# Minibinder variants against Gp37 from Microbacteriaceae

Target, the Gp37 protein from Microbacteriaceae: MADPVSQEVELKRALAQYLHDQQVGVYKAGTIPYTATERGIFTNGPDLPTTLDNCIVLTSRRPIPEGRSNLVFPIDILSRVKGNRIAAGNLAGFIFDALDHKEGVPPGMHISWAWEFSRLDYSADSNGRTASIQTFYFRGRRRGA

Starting minibinder: SYREIMQEAFDKLSEAKTLDEVREIFKEYLKDPSVTARHIFYLAIIGGNFPPSSIEAIYNEFQ

All structures and binding effects described here were predicted, and none were measured.

## Round 1: His39Val

His39Val left predicted binding about the same as in the starting design. On the binder's third helix, His39 had only grazed target Leu120, and valine made similarly faint contact with target Tyr122. Binder Pro52 also picked up a contact with target Gly45. Trading one marginal contact for another apparently mattered little, and the starting design remained the current lead.

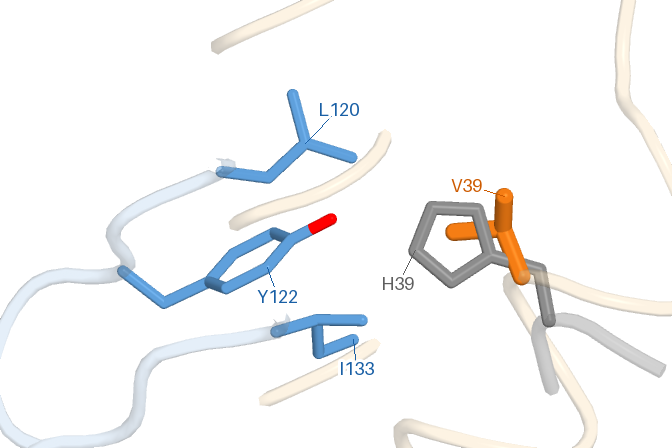
His39Val, with the old side chain in gray, the new one in orange, and target Leu120, Tyr122 and Ile133 in blue. Each close-up shows one of several predicted models, with close polar atoms joined by dashes; the text goes by what most predictions agree on, which may be fewer bonds.

## Round 2: Ile46Thr

Ile46Thr was predicted to weaken binding and was not kept. Ile46, on helix 3, had rested against target Leu78, Arg80 and Ala131, with its backbone hydrogen-bonded to Arg80. The threonine variant could not be placed reliably on the target, so its contacts were unknown. Threonine branches like isoleucine but is smaller and carries a hydroxyl, which suggested that this site needed more hydrophobic surface.

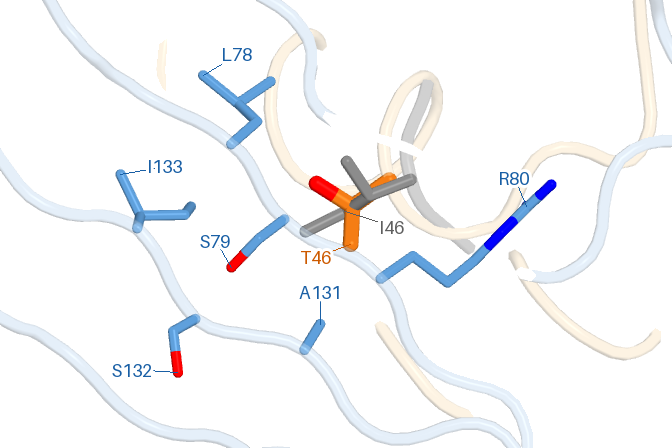
Ile46Thr laid onto the earlier design's pose, near target Leu78, Arg80 and Ala131.

## Round 3: Phe10Pro

Phe10Pro made the design less likely to bind, by the model, and the current lead stood. The phenylalanine on helix 1 had lain against target Tyr122, Asp125 and Ala131, whereas the variant had no dependable binding arrangement. Proline removes the aromatic surface and also lacks the backbone NH that a helix uses for hydrogen bonding. Either effect could have caused the loss.

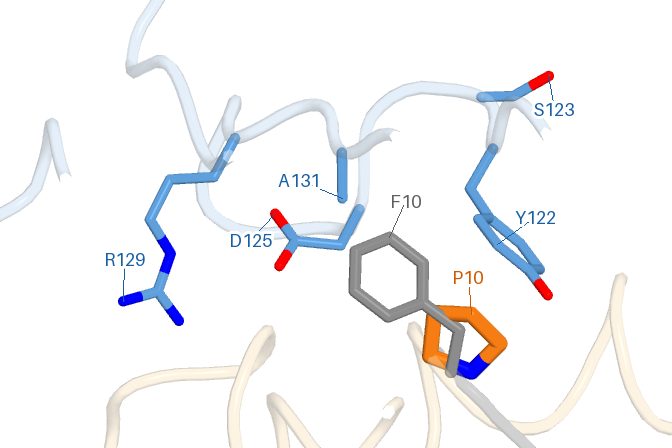
Phe10Pro superimposed on the earlier design's pose, with target Tyr122, Asp125 and Ala131.

## Round 4: Tyr42Leu

Tyr42Leu was predicted to strengthen binding, and the variant became the current lead. Tyr42, on helix 3, had hydrogen-bonded to target Thr59 and Asp76 while touching target Leu78 and Ile133. Leucine gave up those hydrogen bonds and the Thr59 contact but stayed against Asp76, Leu78 and Ile133.

Nearby, binder Arg38 gained a salt bridge to target Asp76 and a hydrogen bond to the backbone of target Ser60, and binder Leu43 reached target Ile133. The hydrogen bond from binder Ser14 to target Asp125 disappeared. One plausible reading was that the smaller leucine preserved the hydrophobic contact while leaving Asp76 free for a charged partner.

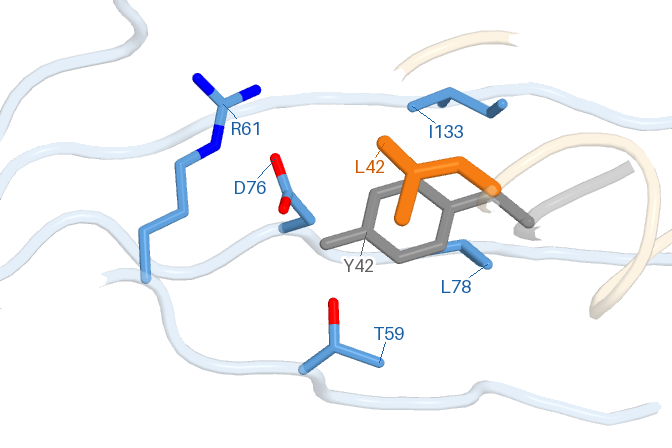
Tyr42Leu among target Thr59, Arg61, Asp76, Leu78 and Ile133.

## Round 5: Gly47Val

Gly47Val brought a predicted gain and was carried forward alongside Tyr42Leu. Gly47, late in helix 3, had only brushed target Asp125, while Val47 made a backbone hydrogen bond to target Arg80. Binder Ser14 recovered its hydrogen bond to Asp125, binder Ile46 exchanged target Ala131 for Val57, and binder Pro52 lost touch with target Leu48.

Since the bond to Arg80 used the binder's backbone, the valine side chain probably helped indirectly. Replacing a flexible glycine may have steadied this stretch in a useful orientation.

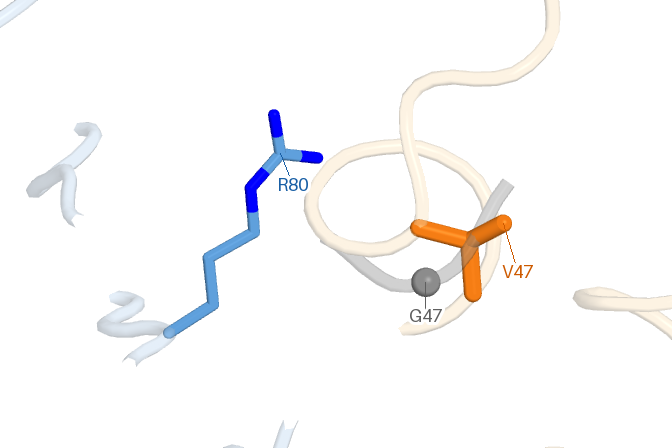
Gly47Val beside target Arg80.

## Round 6: Pro51Ser

With Pro51Ser, predicted binding was essentially unchanged, and the mutation was not adopted. Pro51, in the loop before helix 4, had leaned on target Asp47, which serine hardly reached. Neither that contact nor the rigidity of the proline ring seemed to contribute much.

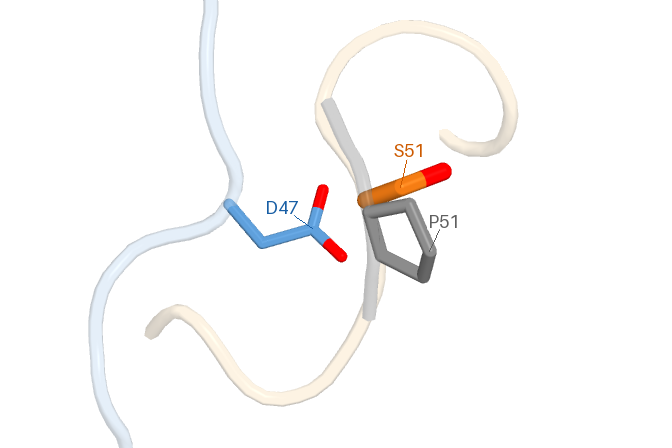
Pro51Ser next to target Asp47.

## Round 7: Met6Tyr

The Met6Tyr variant was predicted to bind worse than the current lead and was dropped. Both side chains met target Tyr122 from helix 1. The variant even added contacts, from binder Ile46 to target Ala131 and from binder Pro52 to target Gly45, so the contacts did not explain the loss. A flexible methionine may simply have fitted against Tyr122 better than a rigid ring.

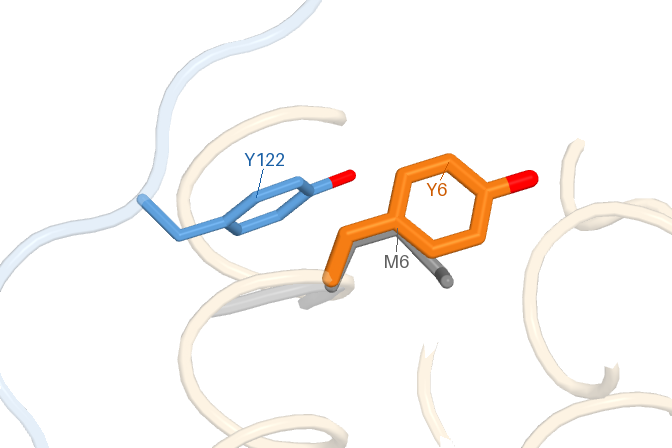
Met6Tyr alongside target Tyr122.

## Round 8: Ile46Asp

Ile46Asp produced a large predicted loss and was discarded. In the current lead, Ile46 sat among target Val57, Leu78, Ser79 and Arg80 and kept its backbone hydrogen bond to Arg80. No trustworthy placement emerged for the aspartate variant. Although the nearby arginine might look like a partner for an acid, the likely cost of stripping water from a carboxylate beside valine and leucine was high.

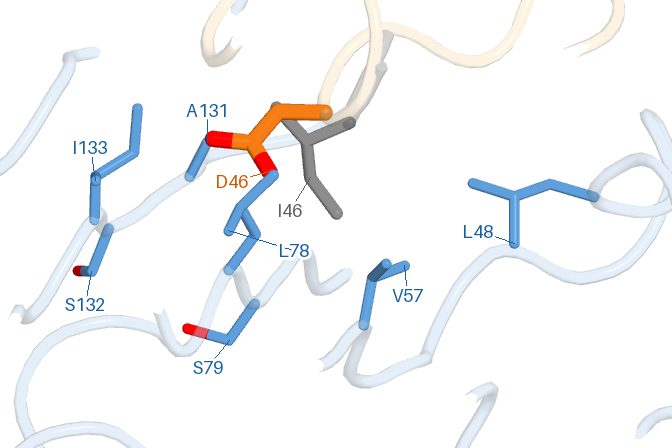
Ile46Asp overlaid on the earlier design's pose, with target Val57, Leu78, Ser79 and Ala131.

## Round 9: Leu42Trp

Leu42Trp was predicted to weaken binding sharply, so leucine stayed. Tryptophan still touched target Asp76 and Leu78, but it lost target Ile133 and met target Arg61 instead. The salt bridge between binder Arg38 and Asp76 also broke. The bulky indole appeared to fit poorly in the space leucine had occupied, disturbing the neighboring charge pair as well.

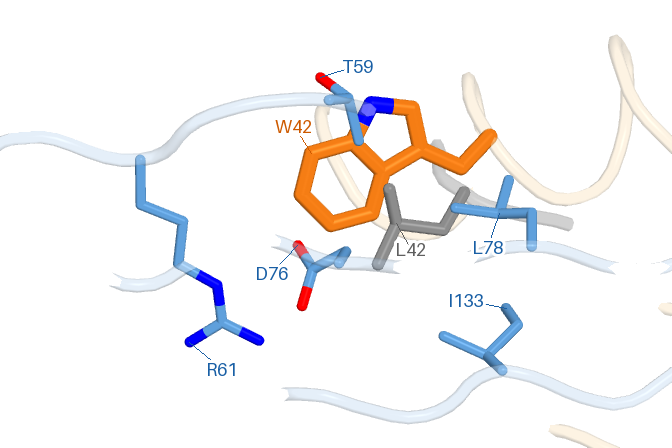
Leu42Trp surrounded by target Thr59, Arg61, Asp76, Leu78 and Ile133.

## Round 10: Ser14Gln

Ser14Gln left the design far less likely to bind, by the model, and was rejected. Ser14, on helix 1, had hydrogen-bonded to target Asp125, and glutamine touched that residue without forming the bond. Binder Phe10 also lost its Asp125 contact, while binder Ile46 switched from target Val57 to Ala131.

The missing hydrogen bond was probably not the whole cause, since it had also vanished during the predicted gain in round 4. The longer glutamine may have crowded the target loop and changed how helix 1 sat.

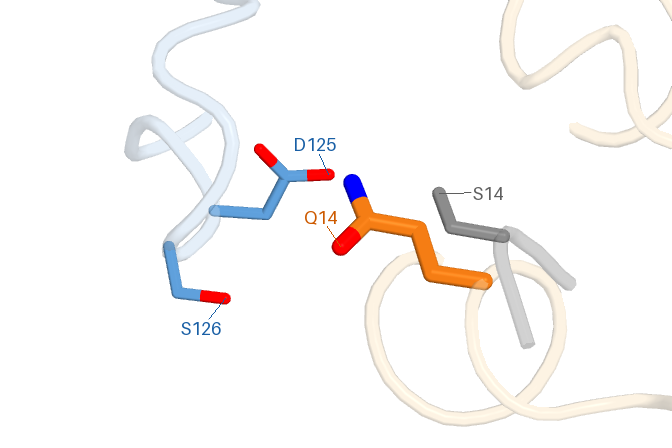
Ser14Gln near target Asp125 and Ser126.

## Round 11: Leu42Phe

The Leu42Phe variant was predicted to bind much worse, leaving the current lead in place. Phenylalanine touched the same target residues as leucine, namely Asp76, Leu78 and Ile133, so the contacts offered no explanation. However, tyrosine, tryptophan and phenylalanine had all fared worse than leucine here, which pointed to a site poorly shaped for aromatic rings.

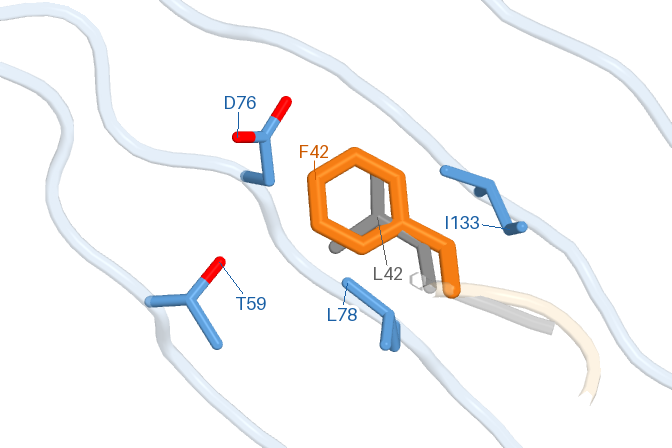
Leu42Phe with target Thr59, Asp76, Leu78 and Ile133.

## Round 12: Pro51Lys

Pro51Lys made no appreciable difference to predicted binding, and proline was retained. Lysine kept the contact with target Asp47 but formed no salt bridge, despite its opposite charge. Together with the serine result, this suggested a tolerant loop position where a nearby complementary charge was not enough to help.

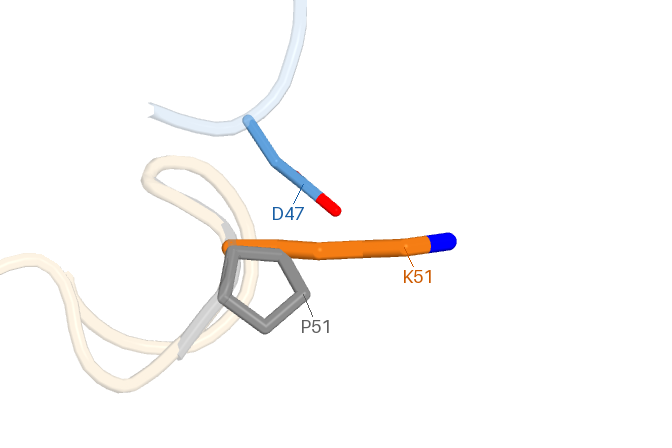
Pro51Lys beside target Asp47.

## Round 13: His39Leu

His39Leu gave a predicted loss and was set aside. In the current lead, His39 lay against target Leu120, and leucine did the same. The differences came elsewhere: binder Met6 lost target Tyr122, and binder Ile46 traded target Val57 for Ala131. Leucine may have nudged the neighboring contacts out of place. Valine had been neutral in the starting design, so neither hydrophobic replacement improved on histidine.

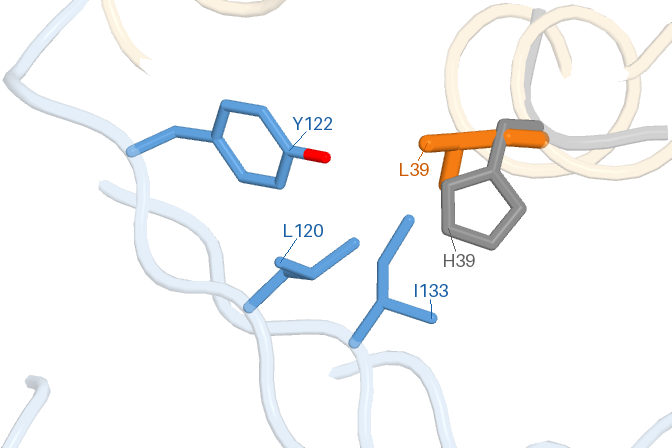
His39Leu near target Leu120, Tyr122 and Ile133.

## Round 14: Ile46Glu

Ile46Glu was predicted to weaken binding greatly and went no further. Isoleucine had contacted target Val57, Leu78, Ser79 and Arg80, but the glutamate variant could not be positioned with any certainty. Its extra reach over aspartate did not rescue the acid. The threonine, aspartate and glutamate results all fitted a need for a nonpolar side chain, with negative charge especially costly.

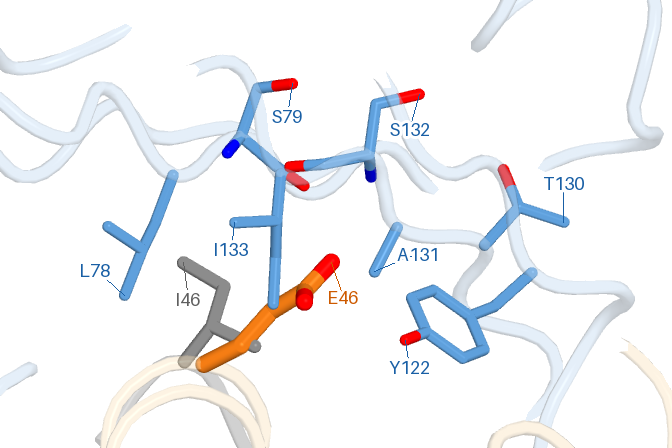
Ile46Glu laid onto the earlier design's pose, near target Leu78, Ser79, Ala131 and Ile133.

## Round 15: Pro52Tyr

The Pro52Tyr variant was predicted to bind better and became the current lead, retaining Tyr42Leu+Gly47Val. Pro52, at the start of helix 4, had rested against target Asp47. Tyr52 lay against target Gly45 and Pro46 and made a backbone hydrogen bond to Asp47. Elsewhere, binder Tyr2 gained target Leu120, while binder Ile46 lost target Val57 and binder Pro51 lost Asp47.

The mutation may have helped in two ways. Aromatic rings often sit well against glycine and proline, and replacing a proline frees a backbone NH to donate a hydrogen bond.

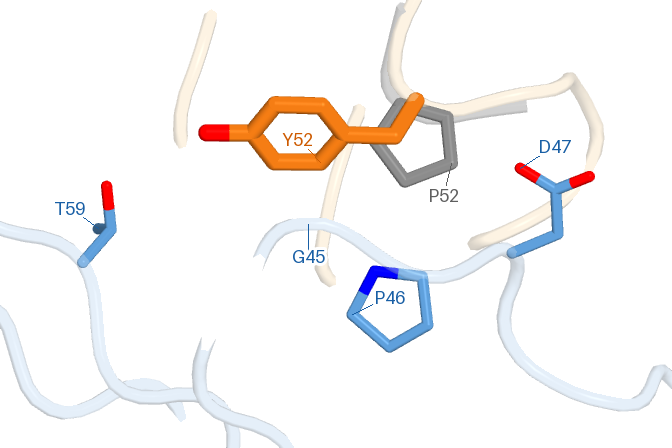
Pro52Tyr with target Gly45, Pro46, Asp47 and Thr59.

## Round 16: Arg38Ser

Arg38Ser made binding less likely, by the model, so arginine was kept. From helix 3, Arg38 had formed a salt bridge with target Asp76, hydrogen-bonded to the backbone of target Ser60 and lain alongside target Arg61. The short serine made no persistent contact with the target, although binder Ile46 regained target Ala131. Arginine's interactions apparently outweighed any repulsion from the positive Arg61.

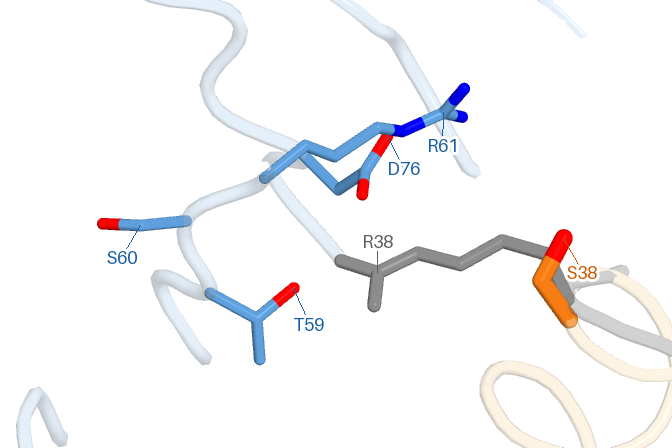
Arg38Ser shown with target Thr59, Ser60, Arg61 and Asp76.

## Round 17: Met6Phe

Met6Phe resulted in a predicted loss and was not carried forward. Phenylalanine preserved the contact with target Tyr122, but binder Tyr2 lost target Leu120. Binder Ile46 gained target Ala131, and binder Arg3 moved away from the like-charged target Arg85, yet these changes did not compensate. Since tyrosine had also done worse at position 6, the ring itself seemed a likelier problem than tyrosine's hydroxyl.

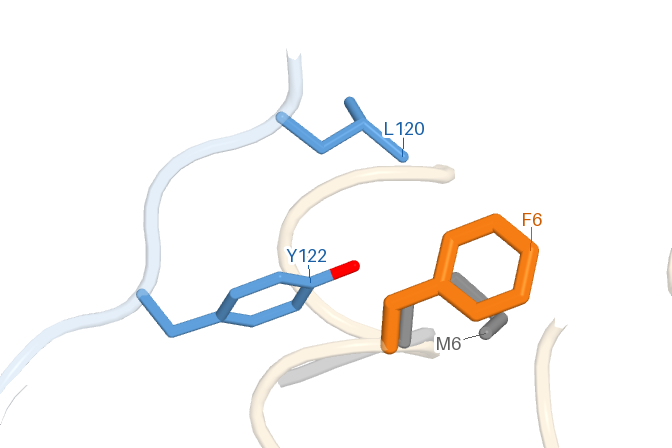
Met6Phe next to target Leu120 and Tyr122.

## Round 18: Leu42Lys

Leu42Lys was predicted to weaken binding, and the current lead held. Lysine maintained the contacts with target Asp76, Leu78 and Ile133 and added a salt bridge to Asp76, but it also brought positive charge close to target Arg61. Binder Arg3 again moved away from target Arg85. With binder Arg38 already paired to Asp76, another cation probably added little to offset the repulsion and the cost of sitting beside hydrophobic residues.

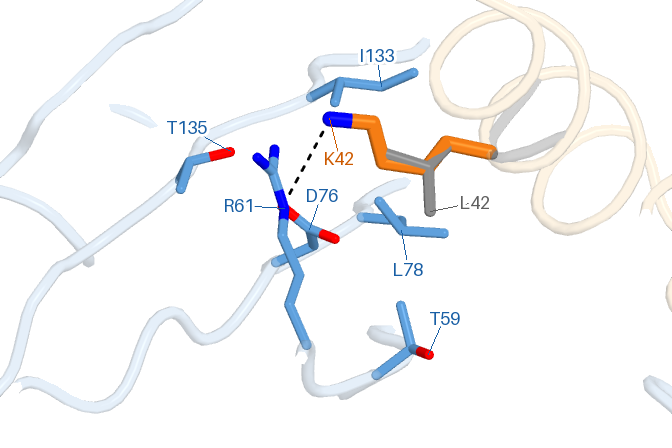
Leu42Lys among target Arg61, Asp76, Leu78 and Ile133.

## Round 19: Leu43Met

Leu43Met was roughly neutral for predicted binding and was not adopted. Like leucine, methionine reached from helix 3 to target Tyr122 and Ile133, so either hydrophobic side chain seemed adequate. On helix 1, binder Met6 lost Tyr122, binder Phe10 lost target Asp125, and binder Ser14 lost its hydrogen bond to Asp125. The contacts did not show why those losses carried no clear cost.

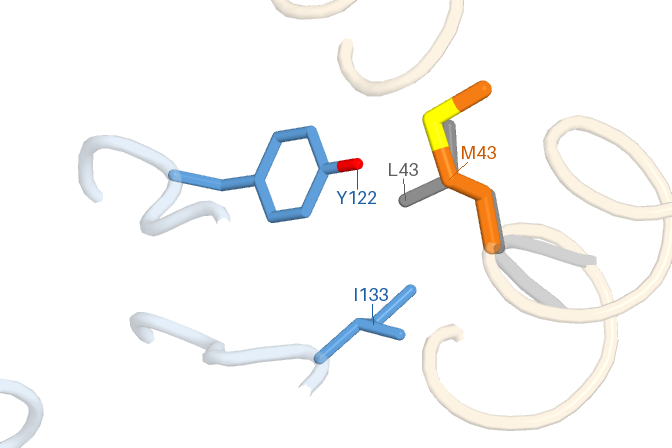
Leu43Met beside target Tyr122 and Ile133.

## The final design: Tyr42Leu+Gly47Val+Pro52Tyr

The best design overall was the lead from round 15. It was predicted to bind far better than the starting design, and its interface was modelled with confidence.

Final sequence: SYREIMQEAFDKLSEAKTLDEVREIFKEYLKDPSVTARHIFLLAIIVGNFPYSSIEAIYNEFQ

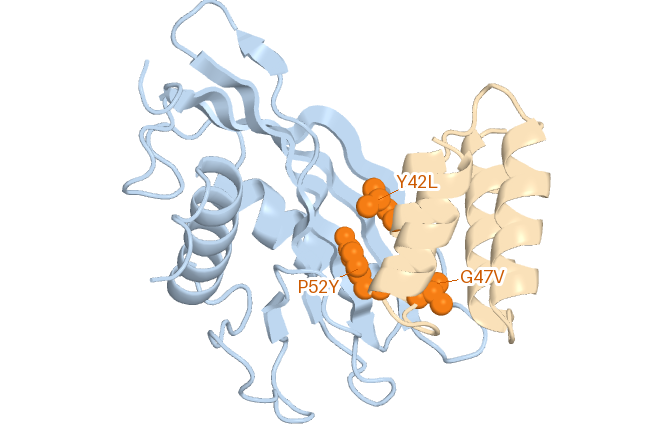
The whole final complex, with the target in pale blue, the binder in pale orange and the Tyr42Leu+Gly47Val+Pro52Tyr side chains as orange spheres.

## What the predictions favored against this target

The predictions favored aliphatic side chains on binder helix 3, facing the target strands around Leu78, Tyr122 and Ile133. Binder Leu42, Leu43, Ile45 and Ile46 supplied that surface. Position 42 did best with leucine and worse with aromatics or lysine, while position 43 accepted leucine or methionine. Position 46 favored isoleucine over threonine, and acids there were especially worth avoiding. Valine outperformed glycine at 47, and the backbones of both 46 and 47 hydrogen-bonded to target Arg80. Earlier in the helix, arginine at 38 had the length and charge to engage target Ser60 and Asp76.

On helix 1, binder Met6, Gln7 and Phe10 gathered around target Tyr122, with Gln7 also hydrogen-bonded to the backbone of target Ser123. The model preferred methionine to aromatic rings at 6, phenylalanine to proline at 10, and a small serine to glutamine at 14, beside target Asp125. Binder Tyr2, Gln7 and Ile45 made contacts but were never varied, so their preferences remained open.

At the target loop from Gly45 to Asp47, the predictions favored tyrosine over proline at binder position 52, where it offered both a ring and a backbone hydrogen bond. Binder position 51 tolerated proline, serine or lysine, and valine or leucine at 39 brought no benefit. Across the interface, side chains that suited the shape and polarity of their site tended to do better in the model than those that simply added bulk or charge.